The target was a bacterial protein containing an ArsR-type helix-turn-helix domain, a fold common among DNA-binding regulators. The site comprised a helix and adjoining loop around a glutamate-isoleucine-glycine-glutamate stretch, nearby strand residues, and one face of a later helix. The binder was a 112-residue nanobody, numbered sequentially along its chain rather than by an antibody scheme.

Target sequence: MDPWVFERAARVIRVLGHPLRLRILESLEIGERNVADLQDELEANQAVISQQLAILRAEDVVAARRDGPRGYYRIIEPKVSHILDCIRQCDLPGRNDLIPLAGLAVLGAGVGDRSDGPDGPPGRRPHP

Starting nanobody: EVQLVESGGGLVQAGGSLRLSCVASGISIENRVIAWYRQPPGNERDWVATILGDRIGYADSVKGRFTVSRDNAKNTLYLQMNSLEPEDTATYYCWDLWNDIWGQGTLVTVSS

Computed backbone of the complex, before any changes:
């Protein structure tokens, strides 16, 4: 496999490793959105949404176009659609979906945050 | 090979209607992000509508006038365009996000 493929895939995977960015991308699957649309839909601060969109755009995961004073965003990285489809079809346990085994409890991890990039706070979340 | 083929474009008077088709081959259009875009003459491509499963999104400029539907047996996406206006004049494209594939487009001209 071409090493460039692994480099690109790693960058895409890294960018998707953030819950708000995943929610933004899920919203963008159903059509183009501007910042106000995303702010309303995700109930998030405009500055935070704009920051996350800038991250996604810098990695060529989304593209922006201008329509008057507003910028509209769409997904341009096909891998995002595949990953979101996988997430929707996966039977992922929630925090409350733990199933005890005979006398043992298997806990879903209270996994600590991993910020994007290598300079997130130290402290590993072993999981689960 | 994945292909998308649009058809149904033509010349229509303002206030009229047209139904566009997007026939897909090499993929199922079921449970995929498939979209309609349009490119007015001399302008950038604009989003029109998107379907994913049972979810449909429309651009504000077409809400209430355009309707997307799907026929899974024919692997075909439709765009029903009603109350057409001269500003709807454009080449209409369908797009498959998953494969990043566009059709060749079909021209819609709305005359006053």
């Amino acid at each position: 496999m071409d090493p460039w493929v692994f480099e690109r895939a790693a960058r895409v995977i890294r960018v998707l490793g953030h819950p708000l960015r995943l929610r933004i991308l899920e919203s963008l699957e159903i059509g183009e959105r501007n910042v106000a649309d995303l702010q309303d839909e995700l109930e998030a601060n405009q500055a935070v949404i704009s920051q996350q969109l800038a991250i996604l755009r810098a990695e060529d995961v989304v593209a922006a176009r201008r329509d008057g004073p507003r910028g509209y965003y769409r997904i341009i990285e096909p891998k995002v659609s595949h990953i979101l489809d996988c997430i929707r079809q996966c039977d992922l346990p929630g925090r409350n979906d733990l199933i005890p085994l005979a006398g043992l409890a298997v806990l879903g991890a209270g996994v600590g945050d991993r910020s994007d990039g290598p300079d997130g706070p130290p402290g590993r979340r072993p999981h689960p | 090979e994945v292909q998308l083929v649009e058809s149904g474009g033509g010349l229509v008077q303002a206030g009229g209607s047209l139904r566009l088709s997007c026939v897909a081959s090499g993929i199922s259009i079921e449970n995929r992000v498939i979209a309609w875009y349009r490119q007015p003459p001399g302008n950038e491509r604009d989003w029109v509508a998107t379907i994913l499963g049972d979810r449909i999104g429309y651009a504000d400029s077409v809400k209430g006038r355009f309707t997307v539907s799907r026929d899974n047996a024919k692997n075909t996406l439709y765009l029903q365009m009603n109350s057409l206006e001269p500003e709807d004049t454009a080449t209409y494209y369908c797009w498959d996000l998953w494969n990043d594939i566009w059709g060749q487009g079909t021209l819609v001209t709305v005359s006053s």

Nothing was assayed; all structures and effects on binding were computed. Each round made substitutions in the reference, the best nanobody up to that point, and they were carried forward only where stated.

Round 1 combined G57E and L97E. Gly57 in CDR2 grazed target Ile30, while Leu97 in CDR3 rested against target Ile75 and Ser81. Benchmarked against the reference, the variant ranked far lower for predicted binding. It could not be placed reliably on the target. Either new carboxylate may have been costly beside a nonpolar isoleucine.

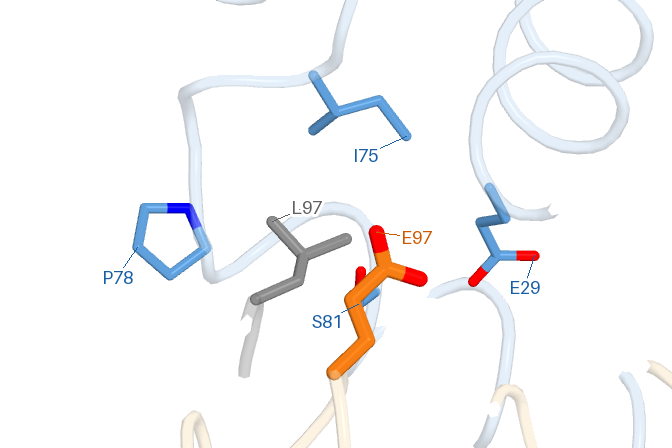
L97E with target Glu29, Ile75, Pro78 and Ser81; old side chains are gray, new ones orange and target residues blue. Throughout, dashed lines are the polar contacts of just the one model drawn; only those that persist from model to model count as bonds in the text.

Round 2 introduced R32H in CDR1 and G53N in CDR2, where neither original residue had a persistent target contact. With these substitutions, affinity was expected to increase greatly, and both were carried forward. Neither new residue made a persistent contact either, so the contacts did not explain the gain.

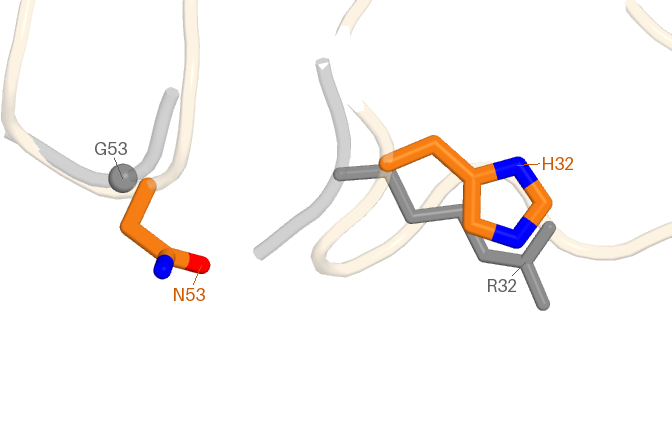
G53N and R32H, with no target residue near enough to draw.

Round 3 paired N31R with I56K. Asn31 in CDR1 had no stable contact, and Ile56 in CDR2 only brushed target Ile30. The predicted binding verdict was favorable, and the variant became the reference. Arg31 lay against target Asp85 and formed a salt bridge with it, while Lys56 remained marginal. The new charge pair was the likelier cause, although it was not tested alone.

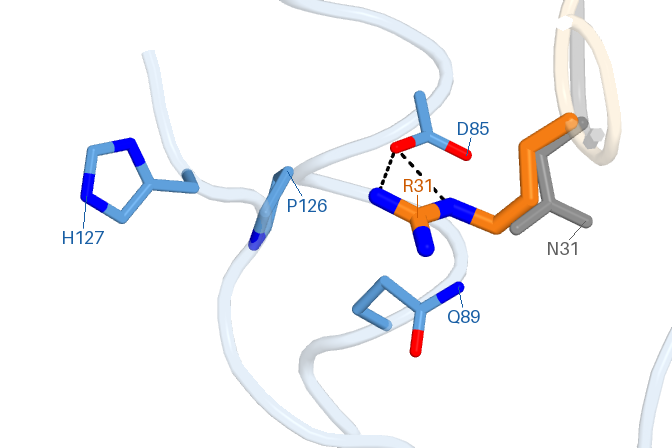
N31R with target Asp85, Gln89, Pro126 and His127, the old binder overlaid on the new pose.

Round 4 tested T50H and G57L on either side of the CDR2 loop. Thr50 sat against target Ile30, which Gly57 touched lightly. The pair sharply reduced modelled binding. No dependable complex emerged, possibly because the larger side chains left too little room for Ile30.

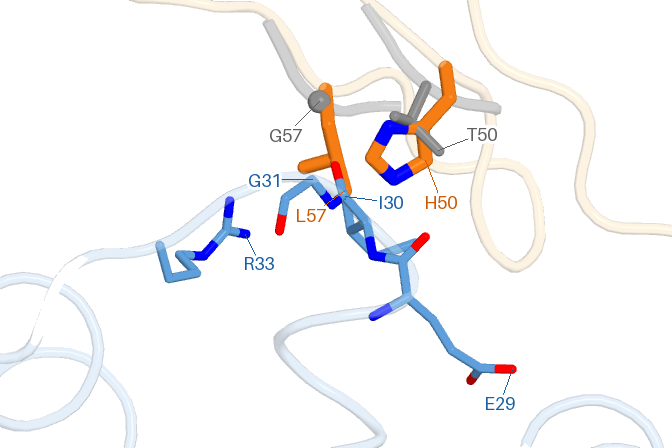
T50H and G57L, overlaid on the reference pose, with target Glu29, Ile30, Gly31 and Arg33.

Round 5 combined V33L and T50R. Val33 in CDR1 contacted target Glu29, and Thr50 contacted the neighboring Ile30. The variant was predicted to bind far less tightly than the reference. Its position on the target was uncertain. Both substitutions added bulk against the same stretch, suggesting crowding.

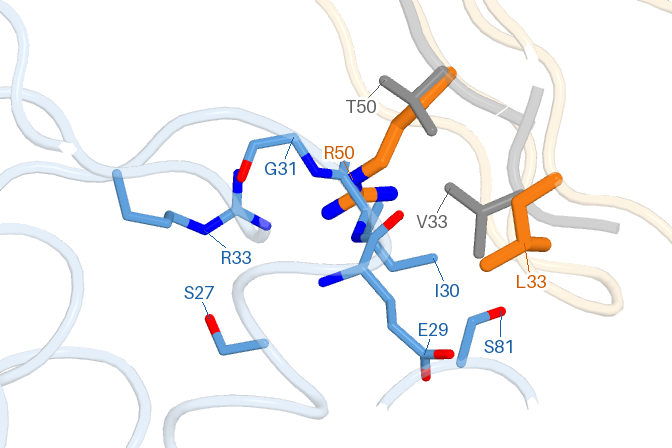
T50R and V33L, overlaid on the reference pose, with target Ser27, Glu29, Ile30, Gly31, Arg33 and Ser81.

Round 6 introduced L52K and L97F. Leu52 in CDR2 covered target Glu29 and Ile30, and Leu97 met target Ile75 and Ser81. In this variant, the computed association was much weaker. Lys52 left Ile30 and formed a salt bridge with target Asp85, while Phe97 traded Ser81 for target Ile76 and Pro78. Binder Arg55 gained a salt bridge to Glu29 and a hydrogen bond to the target's Glu26 backbone, but both it and Lys52 approached the like-charged target Arg88. Binder Arg31 lost its packing on Asp85, and binder Trp98 its backbone hydrogen bond to target His82. The new charge pairs apparently could not offset the repulsion and disturbed fit.

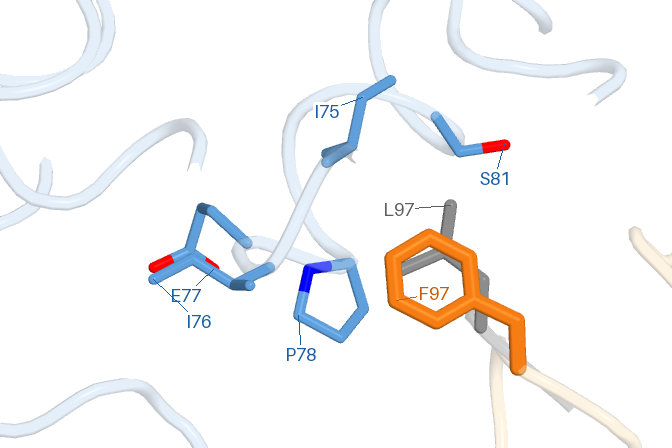
L97F with target Ile75, Ile76, Glu77, Pro78 and Ser81.

Round 7 paired L52T with G57L, replacing the leucine over target Glu29 and Ile30 and the glycine at the edge of Ile30. Against the reference, the variant ranked far lower for predicted binding. No binding mode was well defined. Lost nonpolar surface at position 52 or added bulk at 57 could have been responsible.

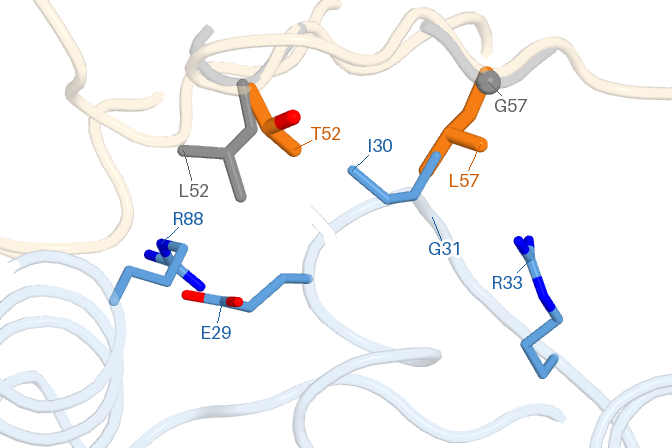
L52T and G57L, overlaid on the reference pose, with target Glu29, Ile30, Gly31, Arg33 and Arg88.

Round 8 made the single substitution V33A, at the valine lying against target Glu29. Affinity was expected to increase, and Ala33 was carried forward. The alanine only skimmed Glu29. Removing two methyl groups may have relieved crowding or left the carboxylate better solvated, consistent with the poor result of the Leu33 pair.

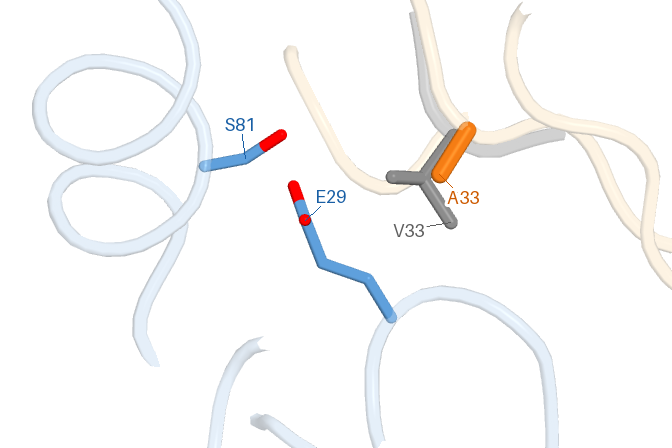
V33A with target Glu29 and Ser81.

Round 9 combined G57I and L97V, at the residues bordering target Ile30 and contacting target Ile75 and Ser81, respectively. The computed verdict was strongly unfavorable. The variant had no trustworthy placement. Isoleucine may have been too large for position 57, or valine too short to reach Ile75.

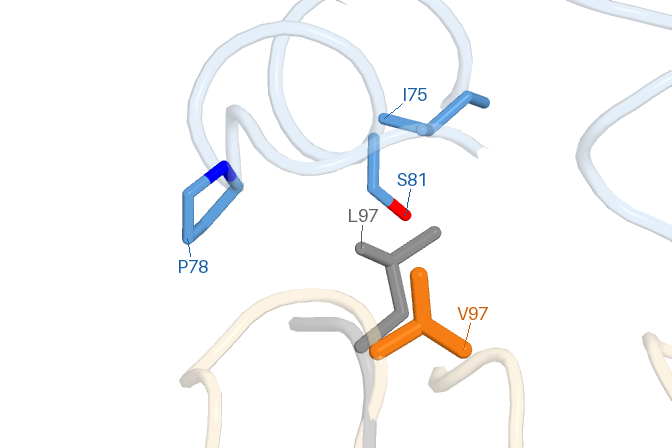
L97V, overlaid on the reference pose, with target Ile75, Pro78 and Ser81.

Round 10 tested T50V and L52F. Both original residues rested on target Ile30, and Leu52 also on target Glu29. Together the substitutions greatly reduced predicted binding, and the complex was left unresolved. Valine is close to threonine in size, so the missing hydroxyl or the bulky ring at position 52 may have mattered.

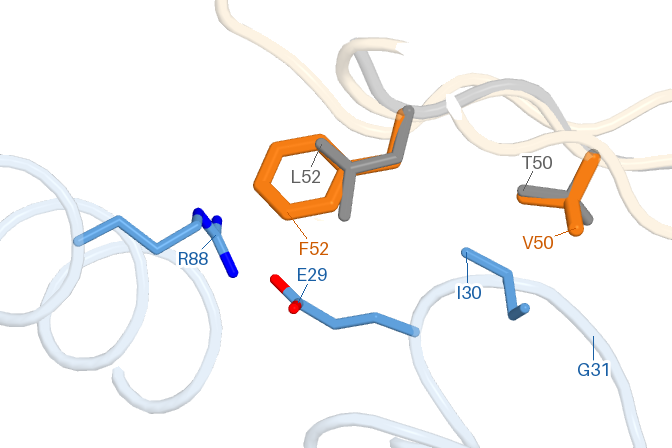
T50V and L52F, overlaid on the reference pose, with target Glu29, Ile30, Gly31 and Arg88.

Round 11 introduced R31D and W95D. Arg31 held the salt bridge to target Asp85, and Trp95 in CDR3 lightly touched target Arg74 and Ile75. The modelled complex was far less tight than the reference. Asp31 placed a negative charge near Asp85, and Asp95 had no lasting contact. Binder Leu97 gained contact with target Pro78, but hydrogen bonds from binder Tyr37 to target Glu32 and binder Trp98 to target His82 were lost. Repulsion and removal of the large ring probably both contributed.

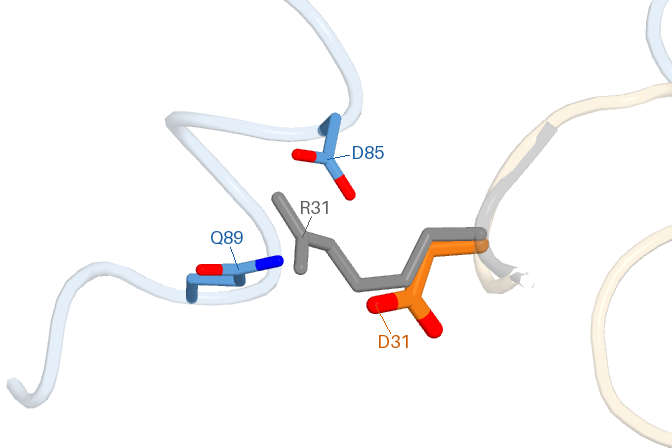
R31D with target Asp85 and Gln89.

Round 12 combined L97I and W98N in CDR3. Leu97 contacted target Ile75 and Ser81. Trp98 lay across target Ser81, His82 and Asp85, with hydrogen bonds to His82. Binding of this variant was predicted to be much weaker. Ile97 made only glancing contacts, while Asn98 kept the backbone hydrogen bond and packing at His82 but lost the rest. The smaller footprint was a plausible cause.

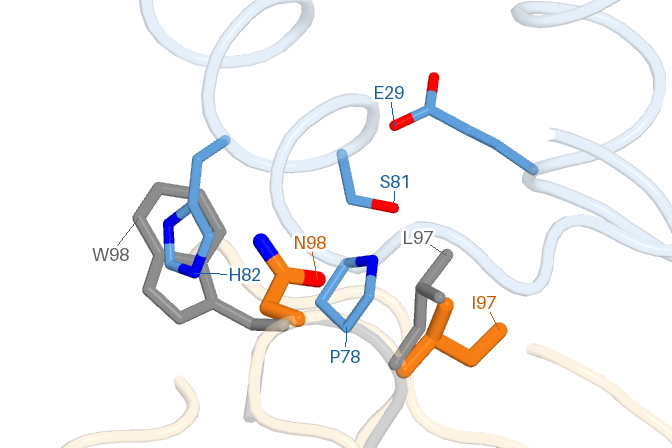
W98N and L97I with target Glu29, Pro78, Ser81 and His82, the old binder overlaid on the new pose.

Round 13 paired N53A with W95L. Asn53 by then grazed target Arg88, as Trp95 did target Arg74 and Ile75. The variant ranked far below the reference for computed binding. Neither new residue kept a regular contact. Binder Leu97 also lost its packing on target Ile75 and Ser81, and binder Arg31 its packing on target Asp85. The replaced residues, one or both, may therefore have positioned others that bound directly.

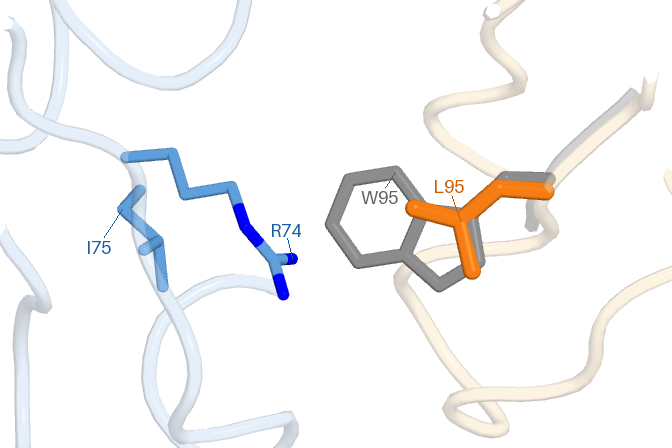
W95L with target Arg74 and Ile75.

Round 14 tested R31Y and G57D, replacing the partner of target Asp85 and the glycine beside target Ile30. Affinity was expected to decrease steeply, and no credible arrangement was found. Tyrosine could not supply the salt bridge, and aspartate may have fitted poorly beside Ile30. Every replacement of Gly57 had left the complex undefined, though always alongside another substitution.

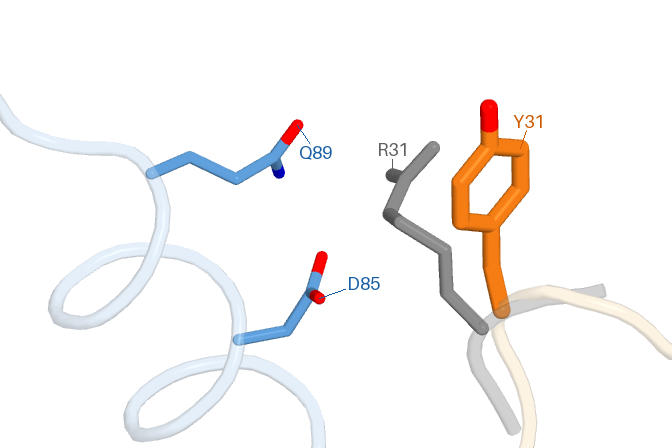
R31Y, overlaid on the reference pose, with target Asp85 and Gln89.

Round 15 made R31E alone, at the arginine paired with target Asp85. The predicted verdict was unfavorable. Glu31 hydrogen-bonded to target Gln89, and binder Asp46 gained a salt bridge to target Arg65, but Glu31 sat near the like-charged Asp85. Turning attraction into repulsion probably outweighed those gains.

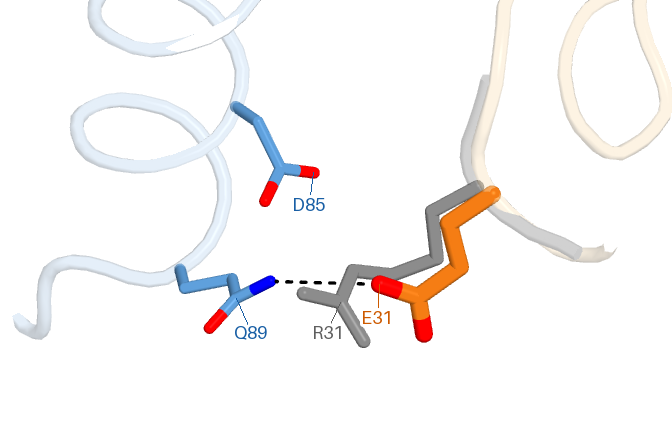
R31E with target Asp85 and Gln89.

Round 16 made L97I alone, at the leucine seated on target Ile75 and Ser81. The substitution markedly reduced modelled binding. Ile97 lost Ile75 and only brushed target Glu29, Pro78 and Ser81. Because the two residues are isomers, shape rather than hydrophobicity was the likely cause. This loss also meant that the result of round 12 could not be assigned to W98N.

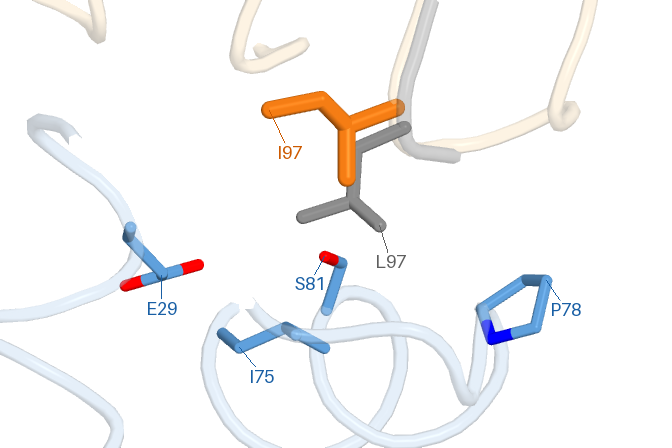
L97I with target Glu29, Ile75, Pro78 and Ser81.

Round 17 combined R31K and T50F, whose original residues engaged target Asp85 and Ile30, respectively. The variant was predicted to bind much less tightly than the reference and could not be positioned with certainty. Lysine retained the positive charge, making the ring at position 50 the likelier problem, although a specific need for arginine was not excluded.

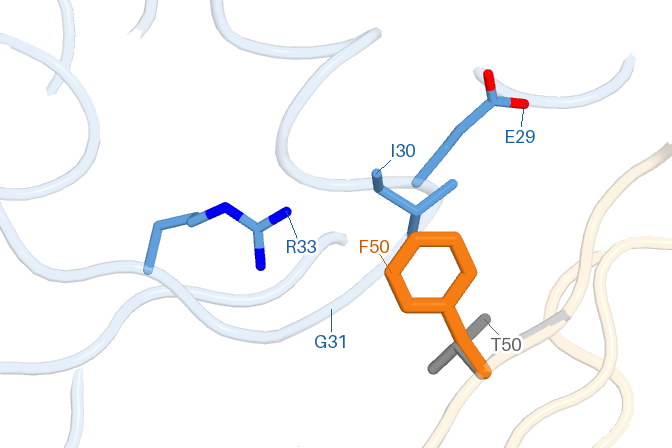
T50F, overlaid on the reference pose, with target Glu29, Ile30, Gly31 and Arg33.

Round 18 introduced T50N and R55I at two CDR2 residues that lay against target Ile30. The computed association was far weaker than in the reference, with no reliable geometry. Either substitution could have disrupted the fit around Ile30.

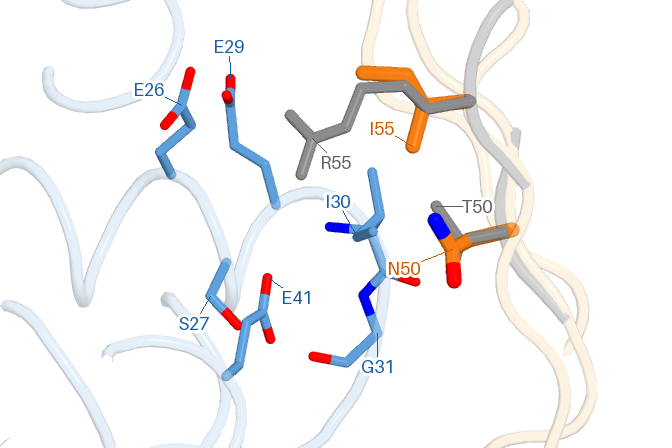
T50N and R55I, overlaid on the reference pose, with target Glu26, Ser27, Glu29, Ile30, Gly31 and Glu41.

The best design overall came from round 8 and carried N31R, R32H, V33A, G53N and I56K. Its predicted binding was far better than that of the starting nanobody, and its interface was modelled with confidence.

Final nanobody: EVQLVESGGGLVQAGGSLRLSCVASGISIERHAIAWYRQPPGNERDWVATILNDRKGYADSVKGRFTVSRDNAKNTLYLQMNSLEPEDTATYYCWDLWNDIWGQGTLVTVSS

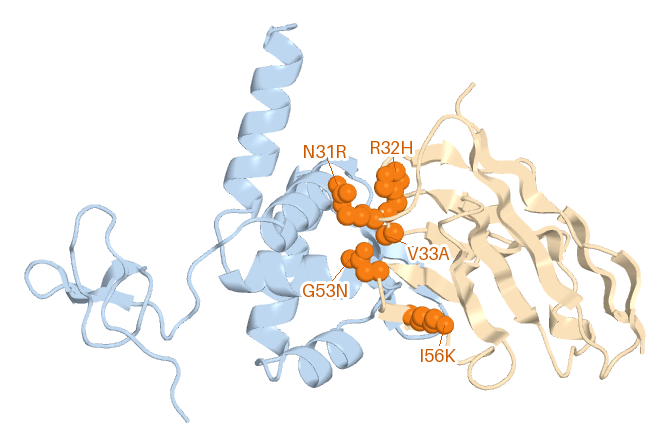
The final complex, with the target pale blue, the binder pale orange and side chains differing from the start as orange spheres.

The predictions favored a close fit around target Ile30, supplied by binder Thr50, Leu52 and Arg55, with glycine at 57 and a small residue at 33 beside target Glu29. In the binder's framework, Trp47 covered target Gly31 and Glu32, and Tyr37 hydrogen-bonded to Glu32; neither was varied. Target Ile75 and Ser81 were best served by leucine at 97, and the helix bearing His82 and Asp85 by tryptophan at 98 and a positively charged arginine at 31. His32 and Asn53 were favored as a pair despite little direct contact, and Trp95 appeared worth retaining.

The predictions argued against an acidic residue facing target Asp85 and against even a conservative change at binder position 97. On the less certain evidence of paired substitutions, they also disfavored replacing Thr50, Leu52 or Gly57, and bringing positive charge near target Arg88.